Substitutions in a nanobody designed against a COQ10 START domain protein

The target was the coenzyme Q-binding protein COQ10 START domain-containing protein.

Target sequence: MRHVELDALIPAEQAETVLHAVRRWERYPDLAPHVNATTVHSSYPDPNPSSSWELHFRSGLLRWTEDDTVLPESGEIRFEQSDGDFDSFTGTWTFRQSGQDVAVRFDADFDFGIPSLEGILDPIAERVIKETVAWALTGLYPAVRIQGGIELTEPAAVGA

Starting nanobody, numbered sequentially along the chain: QVQLQESGGGLVQAGGSLRLSCAASGTTYIINTMGWYRQAPGKERELVAGIRASGRTKYADSVKSRFTISRDNAKNTVYLQMNSLKPEDTAVYYCAARLLLFSGIDYWGQGTQVTVSS

Computed backbone of the complex, before any changes:
């Protein structure tokens, strides 16, 4: 099992507004170069929000479908893979008002379920997921400050 | 390129048992998920059972207590033990495989007929 985390600060915004901007999963192919495609099956406030994802990953695609729990009053989006390439993938977005700014935390765990590949796949997947979150936040809010600073590079061409 | 070869289908009386096998060949990629789907005449293909490389399983509700899926990773082979067979289990059973991180392509076998007589 591998852990991914990212903390960011979005100046001059409201936490609930940022939460609703982040949950527009259909925008992610345009926001993040790693995202090949998304398909939104159901959106909040519908009872079972769900989406399918394809990320560019090594020479192929990393694919999953997730179920979301959207809790705007608590500033939280939880997700869990219902089907896909991971053995398990779960995570939480947290949005907290900090004065005039919004503190955003992404926190997730994944497992491919193939121990012989952990040393190879896990570090790459951790990086791809973290960069996808960073790209999305930067595209939504260009003034975002990501804790620790992250160098965002465009992925190499798939299959090149 | 991936080839899936089913075996073990046939005619059986209700209450009987069959064991299906599916061997995968022709790839060096990791087969992430293998499983069985079935299609009866005039119906859509439906999932019967799936198993991951980790051994994690999933079953259709209609078969959950009667069928058991298992996997031999060294042989890239999946098995479906079907017990307490009913006439409504009559269908063509298809083996399916999904390669880890391969470009969205699922692979299918040619199917094997299972017929359960009353």
């Amino acid at each position: 099992m591998r852990h991914v985390e990212l903390d960011a600060l979005i100046p001059a915004e409201q936490a609930e507004t940022v939460l609703h901007a982040v949950r527009r999963w259909e925008r992610y192919p345009d926001l993040a170069p790693h995202v090949n495609a998304t398909t939104v099956h159901s959106s909040y406030p519908d009872p079972n929000p769900s989406s399918s994802w394809e990320l560019h990953f090594r020479s192929g695609l990393l694919r999953w479908t997730e179920d979301d729990t959207v809790l705007p009053e608590s500033g939280e989006i939880r997700f869990e893979q219902s089907d896909g390439d991971f053995d398990s993938f779960t995570g939480t977005w947290t949005f907290r008002q900090s004065g005039q700014d919004v503190a955003v935390r992404f926190d997730a765990d994944f497992d491919f379920g193939i121990p012989s590949l952990e040393g190879i796949l896990d570090p790459i997947a951790e990086r791809v997921i973290k960069e996808t979150v960073a790209w999305a936040l930067t595209g939504l809010y260009p003034a975002v400050r990501i804790q620790g600073g992250i160098e965002l590079t465009e992925p190499a061409a798939v299959g090149a | 390129q991936v080839q899936l070869q089913e075996s073990g289908g046939g005619l059986v009386q209700a209450g009987g048992s069959l064991r299906l096998s599916c061997a995968a060949s022709g790839t060096t990629y990791i087969i992430n998920t293998m499983g069985w789907y079935r299609q009866a005449p005039g119906k859509e293909r439906e999932l019967v059972a799936g198993i991951r490389a980790s051994g994690r399983t999933k079953y259709a509700d209609s078969v959950k207590s009667r069928f058991t899926i298992s996997r031999d990773n060294a042989k890239n082979t999946v098995y479906l033990q079907m017990n307490s067979l009913k006439p409504e289990d009559t269908a063509v059973y298809y083996c399916a495989a999904r390669l880890l991180l391969f470009s969205g392509i699922d692979y299918w076998g040619q199917g094997t007929q299972v017929t359960v007589s009353s």

All structures and binding outcomes here were predicted by computation rather than measured.

Swapping in R98→K + F102→H in CDR3 gave a stronger predicted binder than the starting design. R98 had formed a salt bridge with target D83 but lay close to the like-charged target R63. Lysine kept the bridge without that close approach, plausibly easing repulsion. H102 lost a backbone hydrogen bond to R63, while binder L101 gained contact with target D85. The pair became the baseline.

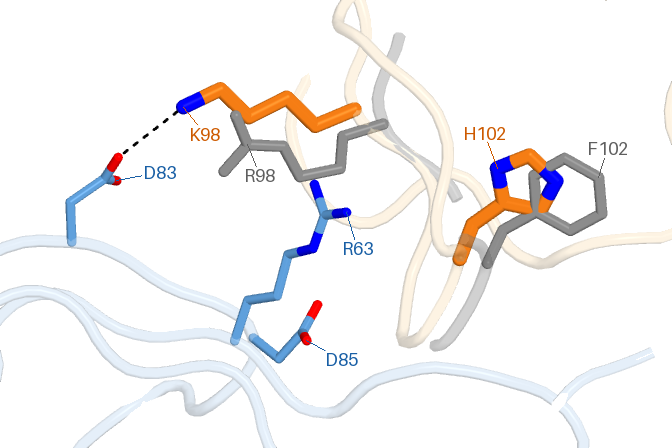
R98→K + F102→H near target R63, D83 and D85, with old side chains in gray, new ones in orange and target residues in blue. Here and below, any dashes link polar atoms that lie close in one sampled model; the description keeps to bonds found in a majority of the models.

For Y29→L + L101→F, the predicted outcome was looser binding than the baseline. L29 in CDR1 reached target L117, and F101 in CDR3 added target F112 to its hydrophobic neighbors F57, L62 and L121. However, the backbone hydrogen bond between position 101 and target L61 disappeared, as did the salt bridge from binder R52 to target D87. These losses may have outweighed the added packing.

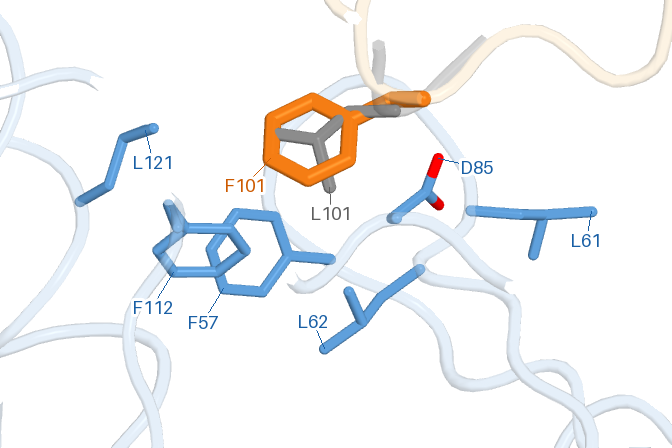
L101→F with target F57, L61, L62, D85, F112 and L121.

The R52→I + S54→E variant seemed, in the model, to bind far less strongly, and no reliable complex emerged. In CDR2, R52 had hydrogen-bonded to the target backbone at G84, D85 and F86 and paired with D87, while S54 had also bonded to D87. Isoleucine cannot replace those bonds, and glutamate probably repelled the aspartate.

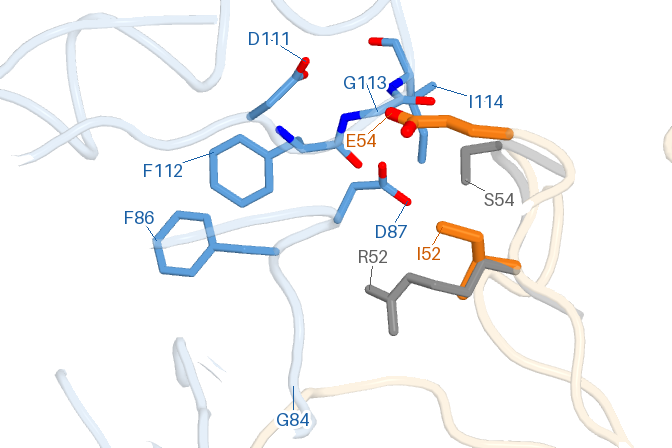
R52→I + S54→E overlaid on the baseline pose, near target G84, F86, D87 and G113.

Introducing L100→N + G104→E left a far weaker predicted binder with an uncertain placement. Binder L100 had rested against target D85, and the G104 backbone had bonded to target R63. Losing leucine's nonpolar surface or glycine's flexibility could have unsettled CDR3.

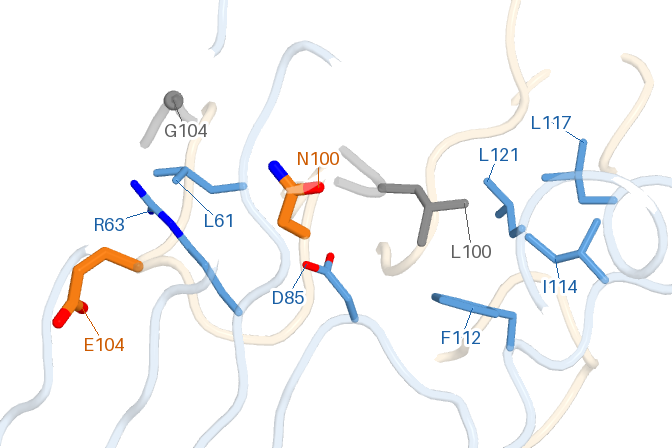
L100→N + G104→E overlaid on the baseline pose, near target L61, R63 and D85.

With N32→L + R56→K, binding was predicted to be looser. K56 in CDR2 preserved arginine's interactions with target D87, including the salt bridge. L32 in CDR1 lay against target D85 but could not supply asparagine's hydrogen bond to its backbone, making it the likelier cause. Binder K98 also lost its bridge to target D83.

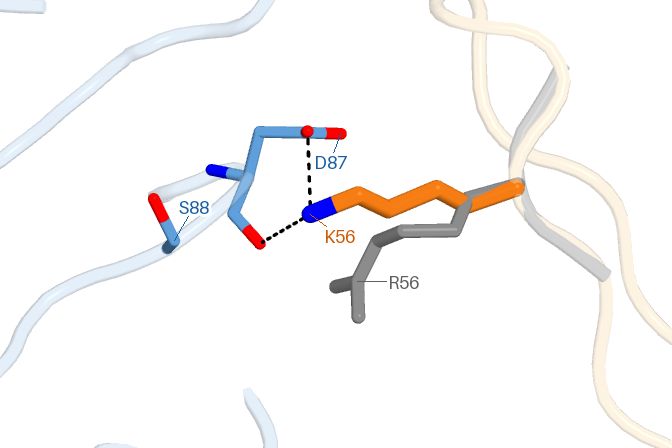
R56→K beside target D87 and S88.

The S54→N + R56→E design appeared to bind far less strongly, and the prediction settled on no clear pose. Both original CDR2 residues had engaged target D87. The charge reversal at 56 probably turned attraction into repulsion, and asparagine may have been too large for serine's place beside target G113.

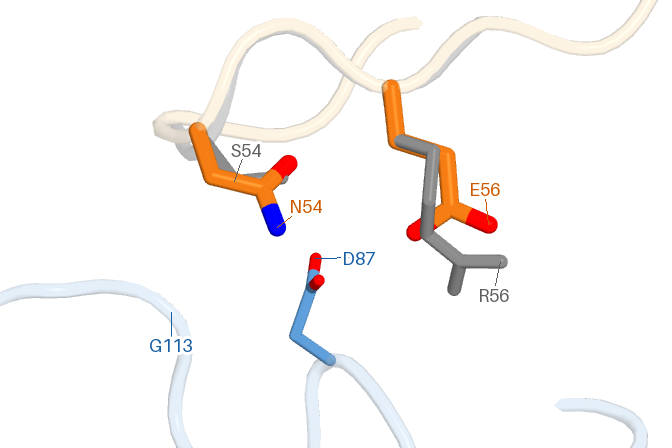
S54→N + R56→E overlaid on the baseline pose, beside target D87 and G113.

Swapping in L101→F + D106→T produced a far stronger predicted binder, which became the baseline. F101 again reached target F112 alongside F57, L62 and L121, this time retaining the backbone bond to L61. The aromatic ring plausibly filled this hydrophobic patch better than leucine. Position 106 made no stable target contact, although losing its negative charge may have helped near an acidic surface. Binder K98 gave up its bridge to target D83. Since L101→F had fared worse alongside Y29→L, its partner evidently mattered, and it could not take sole credit.

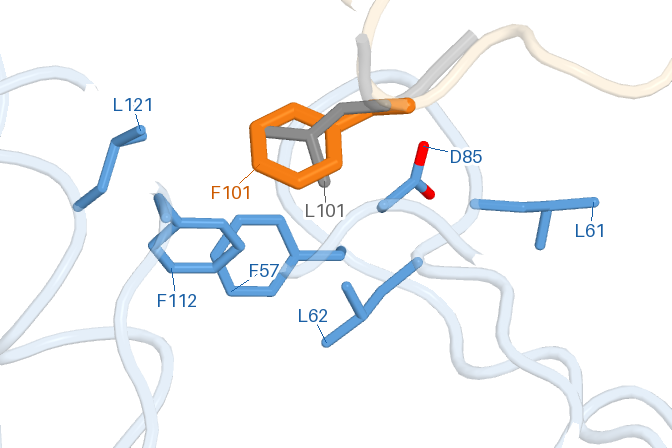
L101→F among target F57, L61, L62, D85, F112 and L121.

For N32→H + F101→W, the computed outcome was much looser binding, without a dependable pose. Tryptophan may have overfilled the patch occupied by binder F101, while histidine may have failed to reproduce the bond from binder N32 to the target D85 backbone.

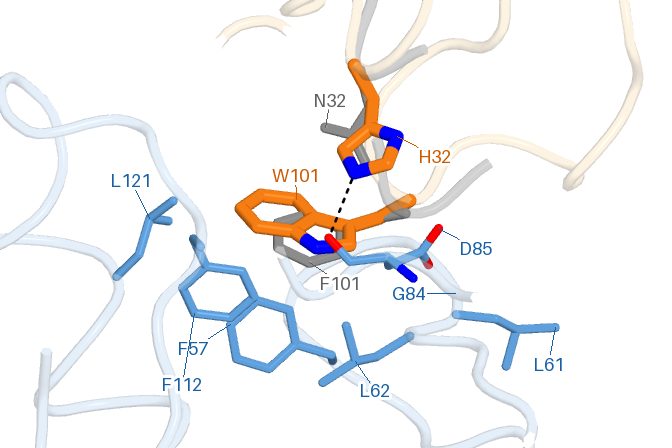
N32→H + F101→W with target F57, L62, G84, D85, F112 and L121.

The I30→M + N32→Y variant also seemed far weaker in the prediction and could not be placed with confidence. In CDR1, I30 had packed against target I114 and L117. Methionine preserved that hydrophobic character, so the bulky tyrosine replacing N32 at the target D85 backbone was the more likely disruption.

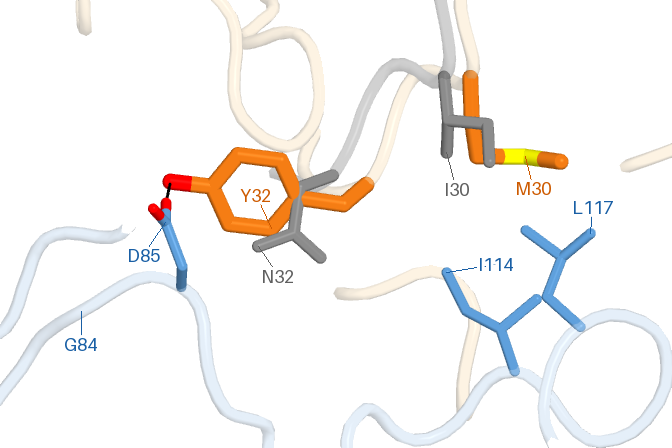
I30→M + N32→Y near target G84, D85, I114 and L117.

Introducing S54→T + G104→Y gave a far weaker predicted binder. T54 kept the hydrogen bond to target D87, and Y104 added packing against target L61 and R63. Elsewhere, binder I30, N32 and A53 lost contacts with target L117, D85 and I114, respectively. The larger residues may have shifted the nanobody away from its established contacts.

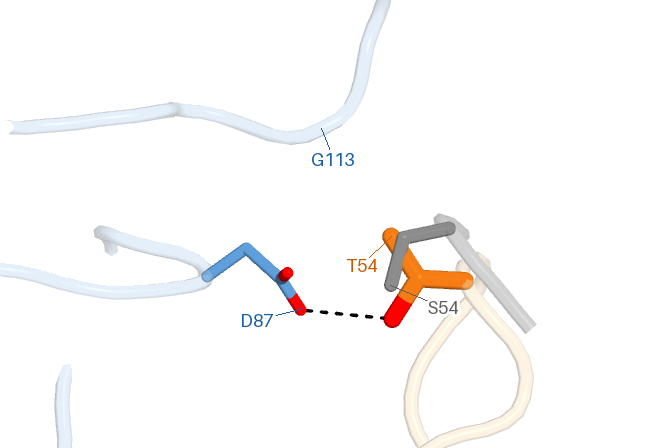
S54→T beside target D87 and G113.

With L99→I + L100→M in CDR3, predicted binding was much looser. Position 99 only grazed target D85 before and after, while M100 kept its packing on D85 and added target I114. The contacts did not explain the decline.

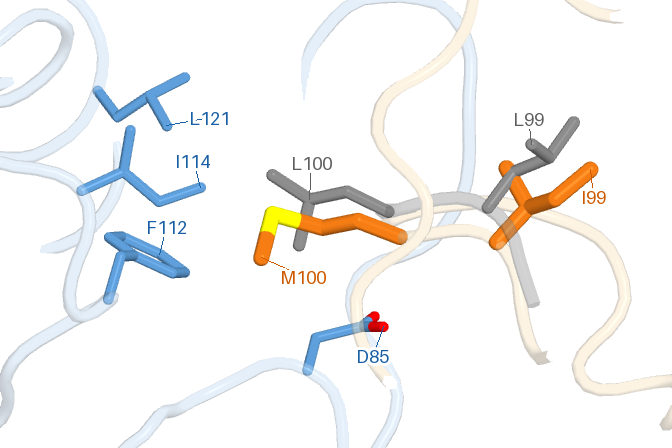
L99→I + L100→M near target D85, F112, I114 and L121.

The S103→R + G104→F design appeared far weaker than the baseline in the model. R103 made only marginal contact with target R63, bringing a like charge near it. F104 packed against R63, but binder N32 again lost its bond to the target D85 backbone. Every replacement of G104 had accompanied a large decline, suggesting that the loop needed glycine, although none was tested alone.

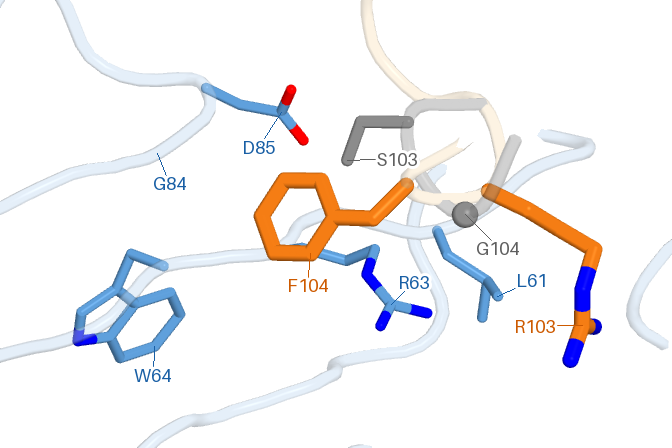
S103→R + G104→F near target L61, R63, W64 and D85.

Swapping in R52→N + F101→S left a far weaker predicted binder with no well-defined pose. Asparagine lacked the reach and charge with which binder R52 had engaged target G84 through D87, and serine could not cover the hydrophobic patch beneath binder F101. Either loss might have sufficed.

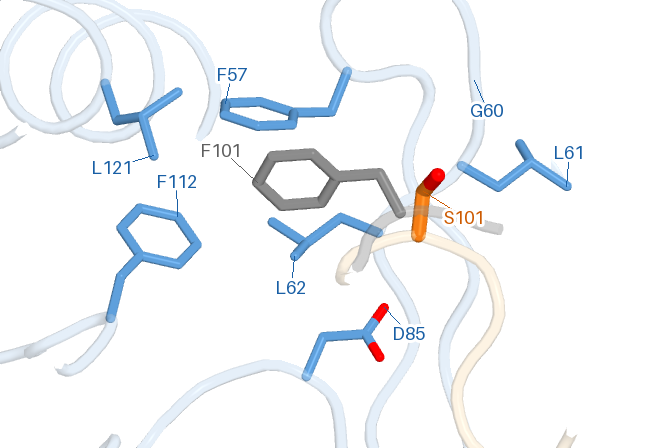
F101→S with target F57, L61, L62, F112 and L121.

For A53→I + G55→L in CDR2, the predicted outcome was tighter binding, and the pair was carried forward. Like alanine, I53 packed against target I114, probably burying more nonpolar surface. Position 55 had no lasting target contact in either form. Binder K58 gained a salt bridge to target D83, while binder I30 lost contact with target L117.

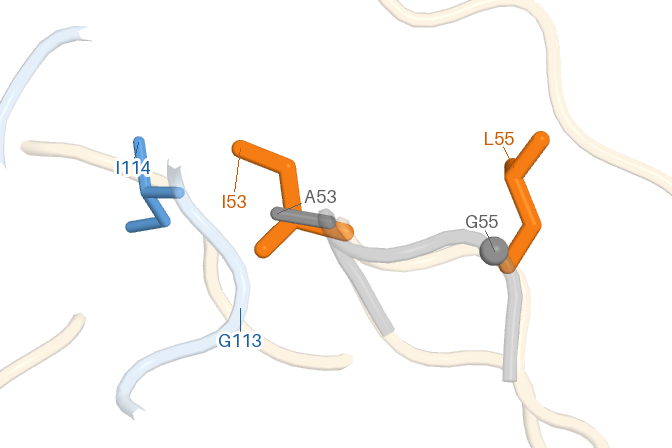
A53→I + G55→L beside target G113 and I114.

The S54→H + F101→W variant seemed to bind far less strongly, with no convincing modelled complex. Histidine put a ring where the small binder S54 had fitted against target D87 and G113. Tryptophan at 101 had now appeared twice without a clear pose, consistent with a size limit in the patch, though both times with another substitution.

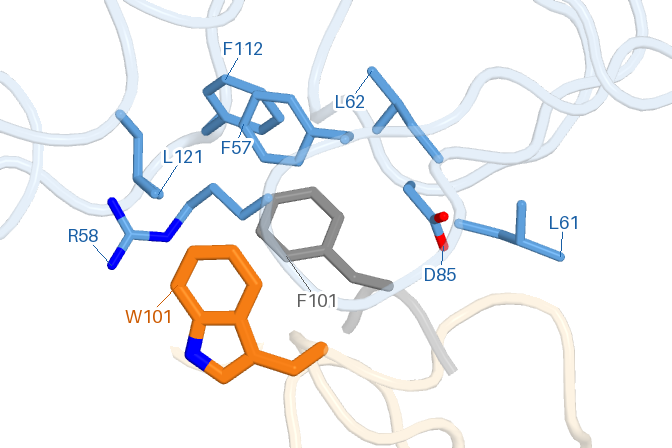
F101→W with target F57, L61, L62, F112 and L121.

Introducing I30→K + R52→L gave a far weaker predicted binder. L52 only brushed target F86 and D87, forfeiting arginine's backbone bonds and salt bridge. K30 moved from target I114 to L117, placing a charged residue against a nonpolar one. Binder F101 also lost its backbone bond to target L61, and new polar contacts from binder N32, K98 and S103 apparently did not compensate.

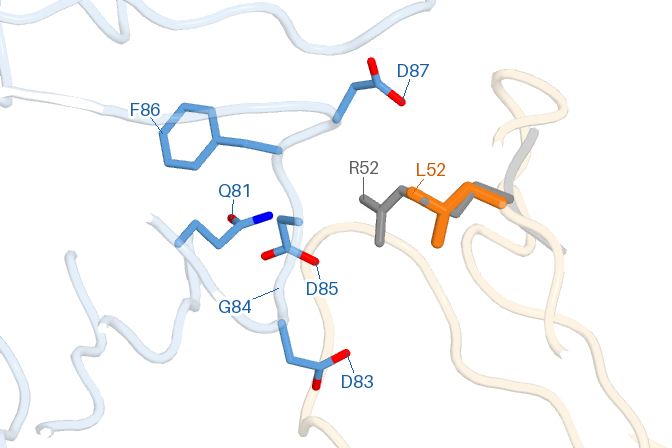
R52→L near target D83, G84, D85, F86 and D87.

With T28→S + L55→G, predicted binding was about on par with the baseline, which was retained. Neither binder position made stable contact with the target. Because restoring G55 carried no evident cost, the earlier gain probably came from A53→I.

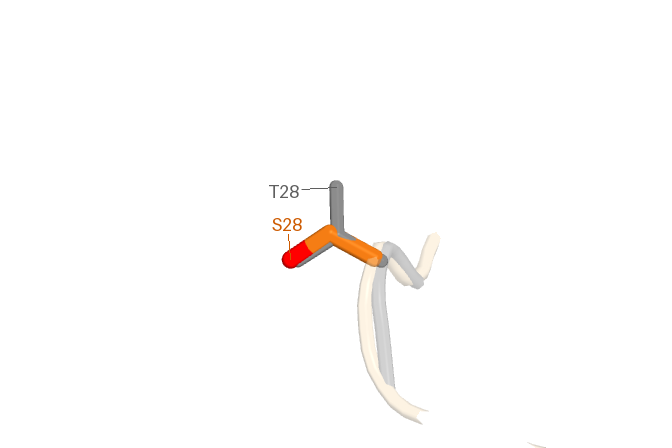
T28→S, with no target residue close enough to be drawn.

The best design overall carried A53→I + G55→L + R98→K + L101→F + F102→H + D106→T. It was predicted to bind far more strongly than the starting nanobody, with a confidently modelled interface.

Final sequence: QVQLQESGGGLVQAGGSLRLSCAASGTTYIINTMGWYRQAPGKERELVAGIRISLRTKYADSVKSRFTISRDNAKNTVYLQMNSLKPEDTAVYYCAAKLLFHSGITYWGQGTQVTVSS

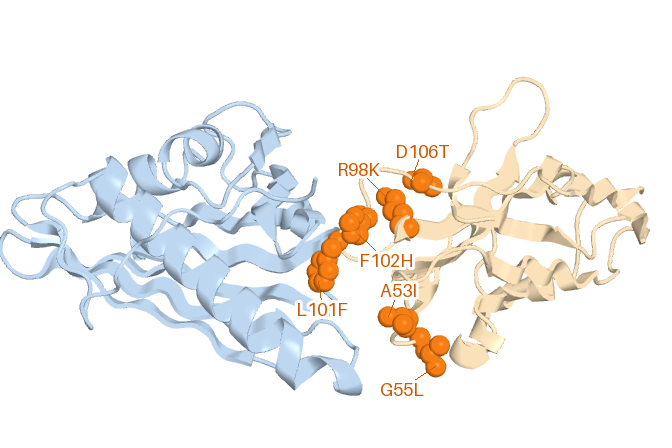
The final complex, with the target in pale blue, the binder in pale orange and side chains that differ from the start as orange spheres.

The predictions favored a binder that covered the target's hydrophobic patch while hydrogen-bonding to its acidic G84–D87 stretch. At binder position 101, they favored phenylalanine against target F57, L62, F112 and L121, with the backbone bond to L61 intact. Nonpolar residues at binder 30 and 53 suited target I114. The acidic stretch was best served by binder R52 reaching its backbone and D87, N32 bonding to the D85 backbone, L100 resting on D85, a small hydroxyl at 54 and a positive charge at 56. Binder K58 paired with target D83, and lysine at 98 plausibly suited the neighborhood of target R63 better than arginine.

The predictions disfavored acidic residues facing target D87, replacing binder R52, N32 or G104, and tryptophan or serine at 101. All substitutions were made in pairs, so these individual preferences remained inferences. Added packing repeatedly failed to help when established hydrogen bonds were lost.